Interviewer: The target is a MIP18 family-like domain-containing protein from Thermoproteota: MSSEDVKKKIIDLLKTVYDPEIPINIYDLGLVYNIEVEGNTINVTLGLTTPFCPMAFMVVQQAEHILKQSFPDKEIKVNLDLERIWNPQMMTEEGRRLFKILYGYDPAEKTA

The starting design is an 89-residue minibinder: SRRKRGMLFMAAPVLRAHGLGLETFRRLRRDLIEEEPEAEELFEEAAGGEDVDDVFEELLDEAEEFASAFRNVSPEQFKRAVLRHFFGQ

Here is the predicted structure of the unmutated complex.
Amino acid sequence: MSSEDVKKKIIDLLKTVYDPEIPINIYDLGLVYNIEVEGNTINVTLGLTTPFCPMAFMVVQQAEHILKQSFPDKEIKVNLDLERIWNPQMMTEEGRRLFKILYGYDPAEKTA
Amino acid sequence: SRRKRGMLFMAAPVLRAHGLGLETFRRLRRDLIEEEPEAEELFEEAAGGEDVDDVFEELLDEAEEFASAFRNVSPEQFKRAVLRHFFGQ
């Protein structure tokens, strides 16, 4: 598989991992900050919608688990970036649609 | 308070990831309070009325298993995150 094919598969897998505070997958929330595939190592950097969430490590563990299952021969490293502050503009179009379904409004939309 | 407890809960695996412990935590806390005096109350509230150092030591004992999730978060980056999220820095 090419590096780009591996990255696409990683993204698809991360769409099955959910934020502990907002039940939307971390990719559609815009929380997948970096994916590096170098040799036999996959490095993924994630954020959170809610800073200092006690369940933060579970998101990392879930992402590690799904990636290790799909890439058993690779070294998987998943880390949190605490410095970036999540905001709704980071969501994909699908994330914003899902948010609106769940909460009744689109938080990324500026009031006209 | 959930965010405040989460801050203290996260300090332990962050420091453990770098082989650091209580003495570094005390320095980090002092540095935060020097920069933002209101941080003293933040730590006290995060500890829920218990001794902040005692709570940290209990969390540190259990942090080994989760430290790898924070290997790319330095003590300085953690400090900046606290300032940014709690004090608008």

Where do they meet?

Designer: Target Phe52 is surrounded by binder Met7 and Met10 from helix 1 and Phe78, Val82, His85 and Phe86 from helix 5. Binder helix 4 lies against target Phe57, Val60 and Leu80, and salt bridges reach target Glu21 and Glu83. These structures and every effect I describe are computed predictions, not measurements.

Interviewer: Take that design as the template, the best so far, against which each trial is judged. If I introduce R80L, does predicted binding go down?

Designer: Yes, it drops. Binder Arg80, in helix 5, forms a salt bridge with target Glu83. Leucine has no charge to pair with the carboxylate and finds no lasting contact, which probably explains the loss.

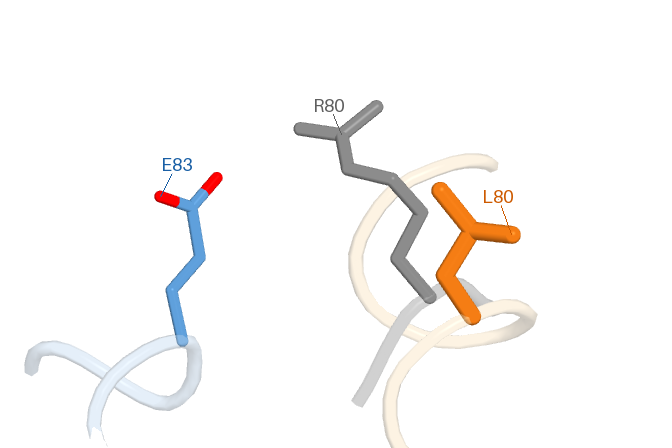
R80L beside target Glu83, with the old side chain in gray, the new one in orange and the target in blue. Here and below, any dashes link polar atoms that lie close in one sampled model; a bond that most other predictions lack is treated as absent in the text.

Interviewer: Is the R80E variant predicted to be the better binder?

Designer: No, far worse. The binder can no longer be placed with confidence, so there are no new contacts to read. Glutamate would put a negative charge near target Glu83, plausibly turning attraction into repulsion.

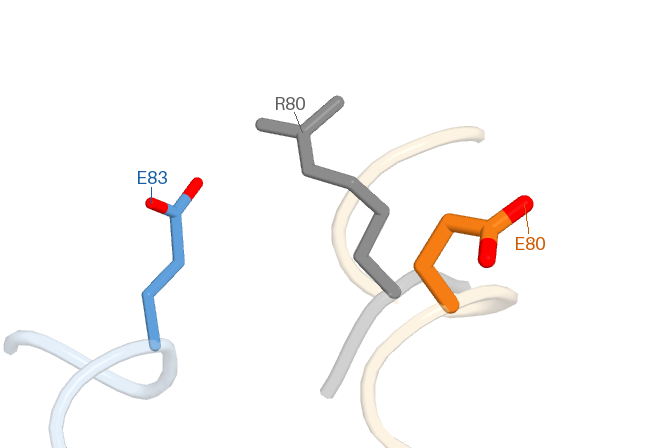
R80E and target Glu83.

Interviewer: Would you label A81P a gain, a loss or neutral for binding?

Designer: A large predicted loss. Binder Ala81 rests against target Leu82, and with proline there is no reliable arrangement of the complex. Proline lacks the backbone hydrogen that helical bonding needs, so it may distort helix 5, which supplies much of the interface.

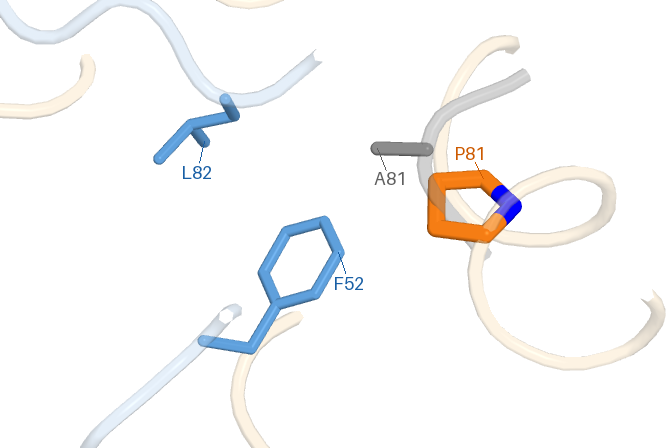
A81P with target Phe52 and Leu82.

Interviewer: So if I introduce F9D, does binding go down?

Designer: No, it is predicted to go up, and this variant becomes the template. Binder Phe9, in helix 1, lies against target Phe57, whereas aspartate only grazes target Pro54. Elsewhere, binder Arg71 gains a salt bridge with target Glu64. Since the aspartate touches so little, the benefit may be indirect: removing the bulky ring could let the binder settle differently.

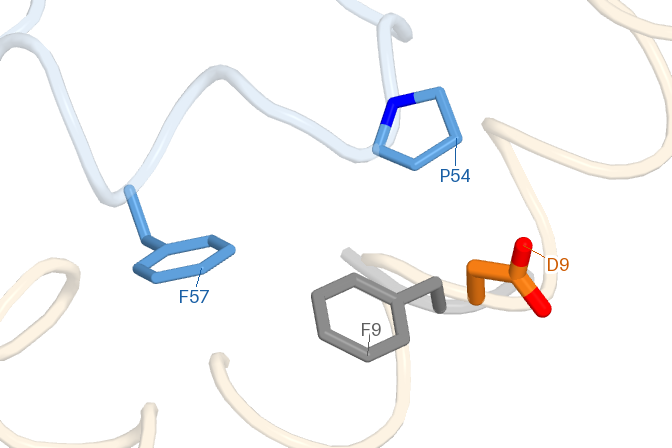
F9D with target Pro54 and Phe57.

Interviewer: Is adding R84Q predicted to make a better binder?

Designer: No, a worse one. In the template, binder Arg84 on helix 5 lies along target Glu83 and Ile85. The shorter glutamine keeps only the Ile85 contact. The bridge from binder Arg71 to target Glu64 also disappears, along with some other packing. New contacts, including a backbone hydrogen bond between binder Ala69 and target Leu80, apparently fail to compensate.

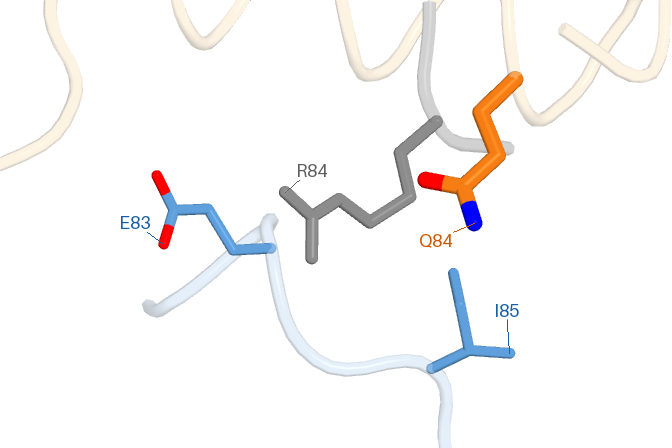
R84Q with target Glu83 and Ile85.

Interviewer: How do you label R71L: gain, loss or neutral?

Designer: A large loss in predicted binding. Binder Arg71 sits in the loop after helix 4 and pairs with target Glu64, though it is also near the like charge of target Lys68. Leucine removes both interactions and makes no consistent contact, while binder Arg80 and Ala81 lose their packing against target Glu83. I infer that the salt bridge is worth more than the repulsion costs.

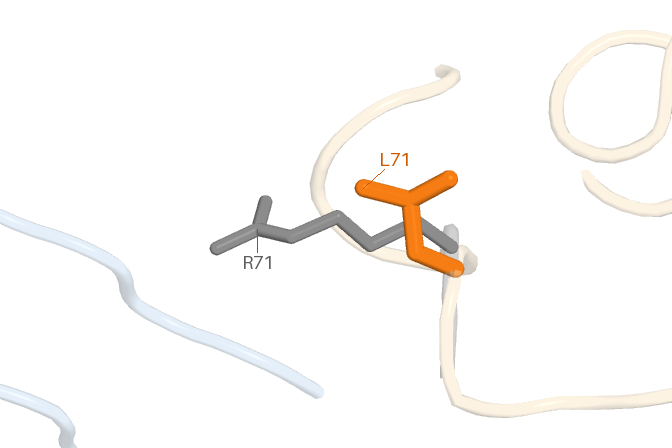
R71L, with the old binder superimposed on the new pose and no target residue near enough to draw.

Interviewer: If I introduce R84F, does predicted binding fall?

Designer: Yes, sharply. Phenylalanine still touches target Ile85, but packing against target Glu83 is lost at binder positions 80, 81 and 84. As with glutamine, holding Ile85 alone seems insufficient. Arginine's long, flexible, positively tipped chain probably suits a spot where a hydrophobic residue adjoins an acidic one.

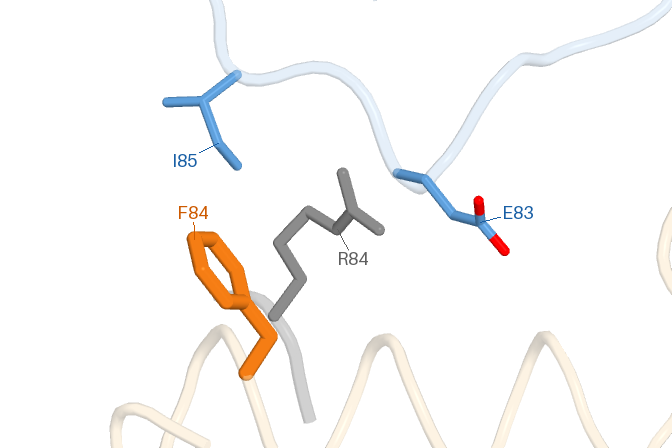
R84F with target Glu83 and Ile85.

Interviewer: Is A81K expected to bind better than the template?

Designer: No, far worse. Binder Ala81 fits against target Leu82 and Glu83, and the lysine variant has no trustworthy placement. A positive charge near that glutamate might look attractive, but there may be room only for a small residue. Alanine is both compact and favorable to a helix, a combination neither lysine nor proline offers.

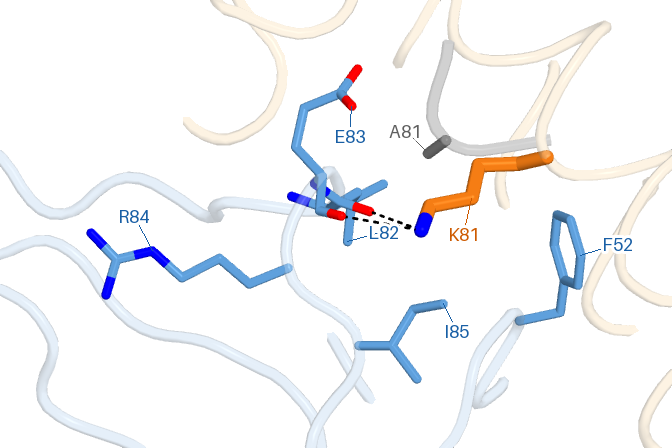
A81K with target Phe52, Leu82, Glu83, Arg84 and Ile85.

Interviewer: Is N72S a gain, a loss or neutral?

Designer: A predicted gain, so it joins F9D in the template. Asn72, in the binder loop, hydrogen bonds to target Asn79 and the backbone of target Val78, and also packs against Asn79. Serine keeps that packing and bonds to the backbone of target Leu80 instead. Its shorter side chain may let the loop fit more comfortably along this target strand.

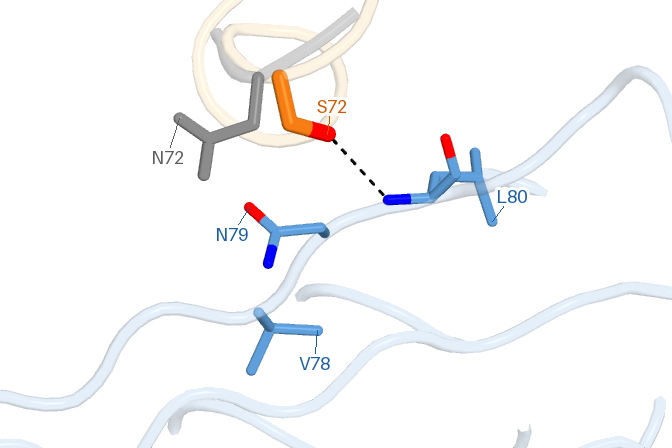
N72S with target Val78, Asn79 and Leu80.

Interviewer: If I now introduce R80Y, does binding go down?

Designer: Yes, the prediction drops steeply. Tyrosine gives up both the packing and the salt bridge with target Glu83, and finds no stable partner. Binder His85 also loses its hydrogen bond to the backbone of target Leu82, suggesting that the disturbance spreads along helix 5.

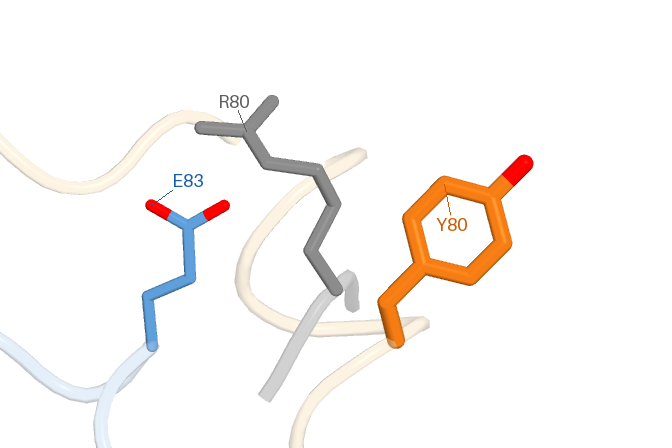
R80Y and target Glu83.

Interviewer: Is the R2K variant predicted to be the better binder?

Designer: No, comparable, so the template keeps arginine. Binder Arg2, in helix 1, forms a salt bridge with target Glu21, while lysine merely brushes target Phe52. That bridge appears to contribute little, so seeing a charge pair in a structure doesn't establish its importance.

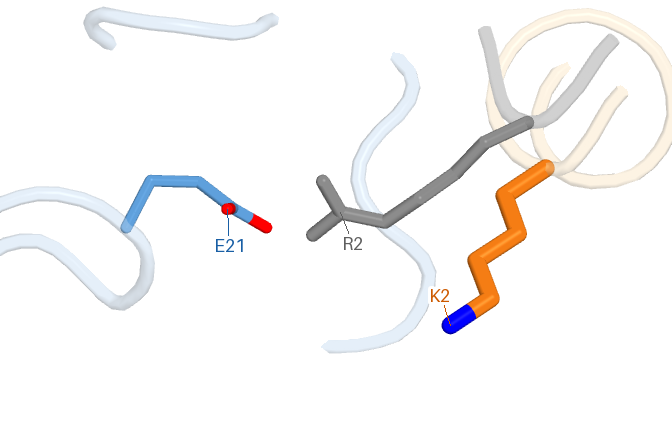
R2K and target Glu21.

Interviewer: What label does R80I get?

Designer: A predicted loss. Isoleucine preserves packing against target Glu83 but cannot form the salt bridge, and binder Arg84 loses touch with target Ile85. Together with leucine, glutamate and tyrosine, this suggests that binder position 80 needs the positive charge as well as contact.

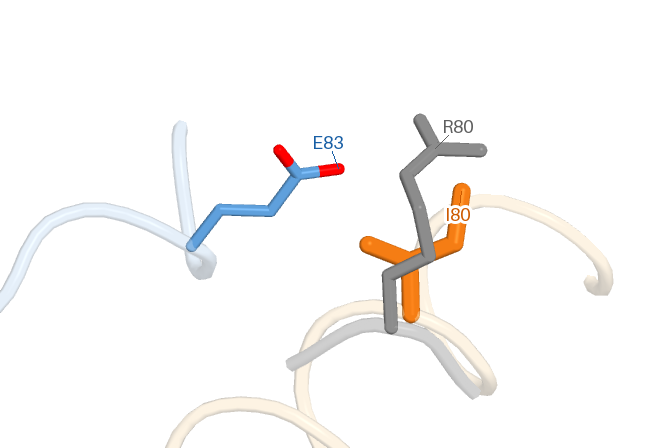
R80I and target Glu83.

Interviewer: If I introduce F86A, does predicted binding weaken?

Designer: Yes, greatly. Binder Phe86, in helix 5, belongs to the cluster around target Phe52, and alanine is too short to keep that contact. Binder Ala81 now touches Phe52, but a methyl group is probably a poor substitute for the broad face of an aromatic ring.

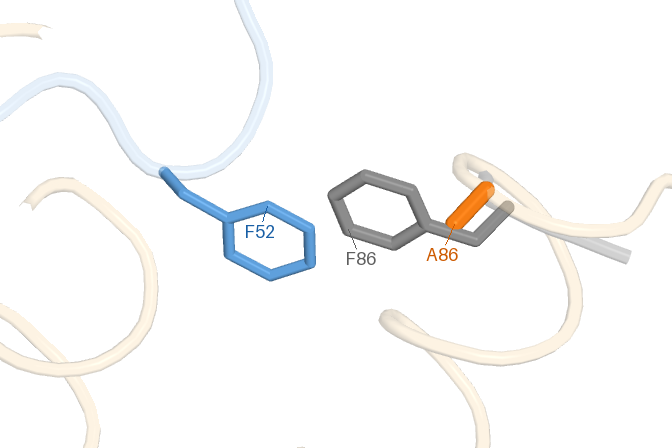
F86A and target Phe52.

Interviewer: Is F86Y predicted to bind better than the template?

Designer: No, worse. Tyrosine still meets target Phe52, but binder Met7 no longer does. The added hydroxyl may crowd the hydrophobic cluster or be costly to bury. Keeping the ring could explain why this mutation does less harm than alanine.

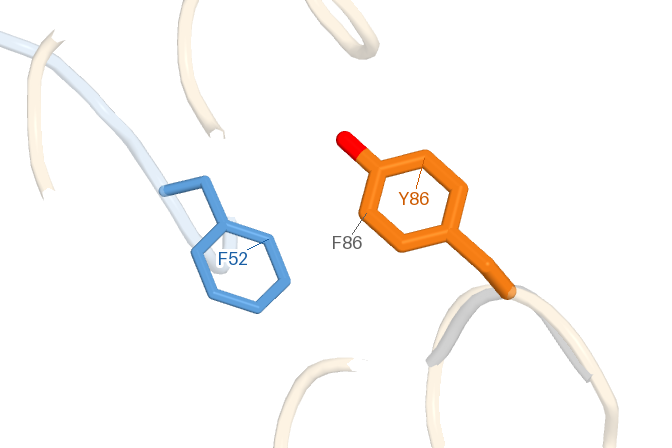
F86Y and target Phe52.

Interviewer: And F70Y: gain, loss or neutral?

Designer: Neutral in the prediction, and the template stays unchanged. Binder Phe70, in helix 4, nestles against target Ala56, Phe57 and Leu80. Tyrosine keeps the latter two contacts, loses Ala56 and adds a hydrogen bond to the backbone of Phe57. These changes may cancel out. The same substitution thus fares differently at binder positions 70 and 86, perhaps because here it finds a polar partner.

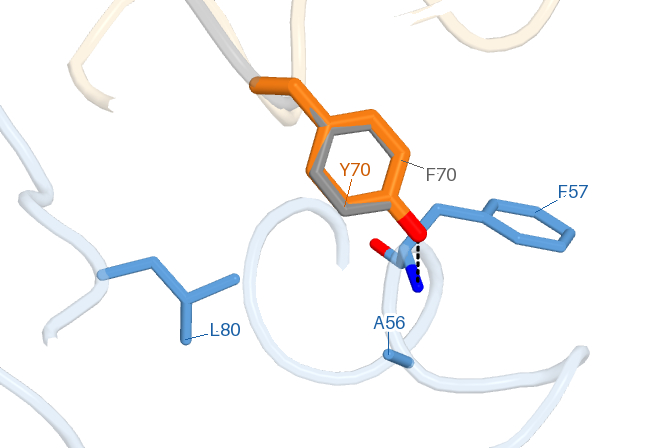
F70Y with target Ala56, Phe57 and Leu80.

Interviewer: So if I introduce D9Q, does binding go down?

Designer: No, it is predicted to hold steady, and binder Asp9 stays. Aspartate and glutamine both just skim target Pro54. Since a neutral residue does about as well, the earlier gain probably owes more to removing phenylalanine than to adding a negative charge.

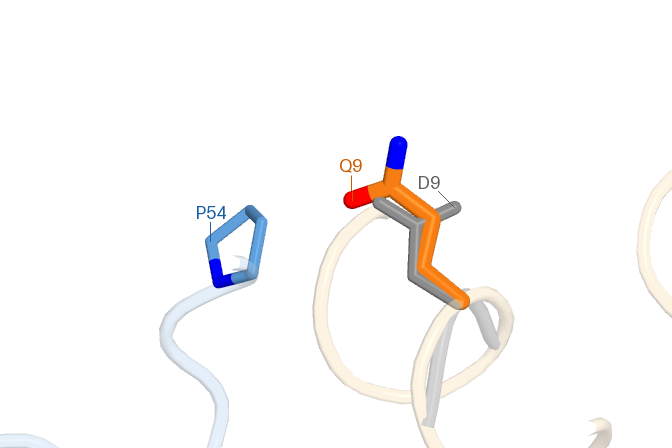
D9Q and target Pro54.

Interviewer: Which design comes out best overall?

Designer: F9D+N72S, which is predicted to bind far better than the starting design and has a confidently modelled interface. Its sequence is: SRRKRGMLDMAAPVLRAHGLGLETFRRLRRDLIEEEPEAEELFEEAAGGEDVDDVFEELLDEAEEFASAFRSVSPEQFKRAVLRHFFGQ

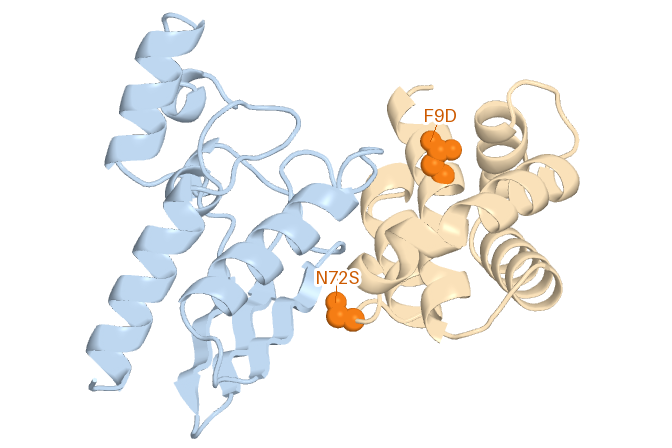
The whole final complex, with the target in pale blue, the binder in pale orange and the side chains of F9D+N72S as orange spheres.

Interviewer: What does this target want from a binder?

Designer: The predictions favor a largely hydrophobic enclosure for target Phe52, built from binder Met7, Met10, Phe78, Val82, His85 and Phe86. Only position 86 is varied among these, and it prefers phenylalanine. A second patch sets binder Phe66, Ala69 and Phe70 against target Phe57 and its neighbors, with either phenylalanine or tyrosine acceptable at 70.

Around those patches, they favor binder arginines at 71 and 80, paired with target Glu64 and Glu83 respectively, and at 84, lying against target Ile85. The binder also does best with serine at 72, bonded to the target backbone, a small alanine at 81, and a polar residue in place of phenylalanine at 9. Position 2 accepts arginine or lysine.

They argue against replacing those three arginines with uncharged residues, reversing the charge at 80, putting proline or a long side chain at 81, and removing the ring at 86 or adding a hydroxyl to it.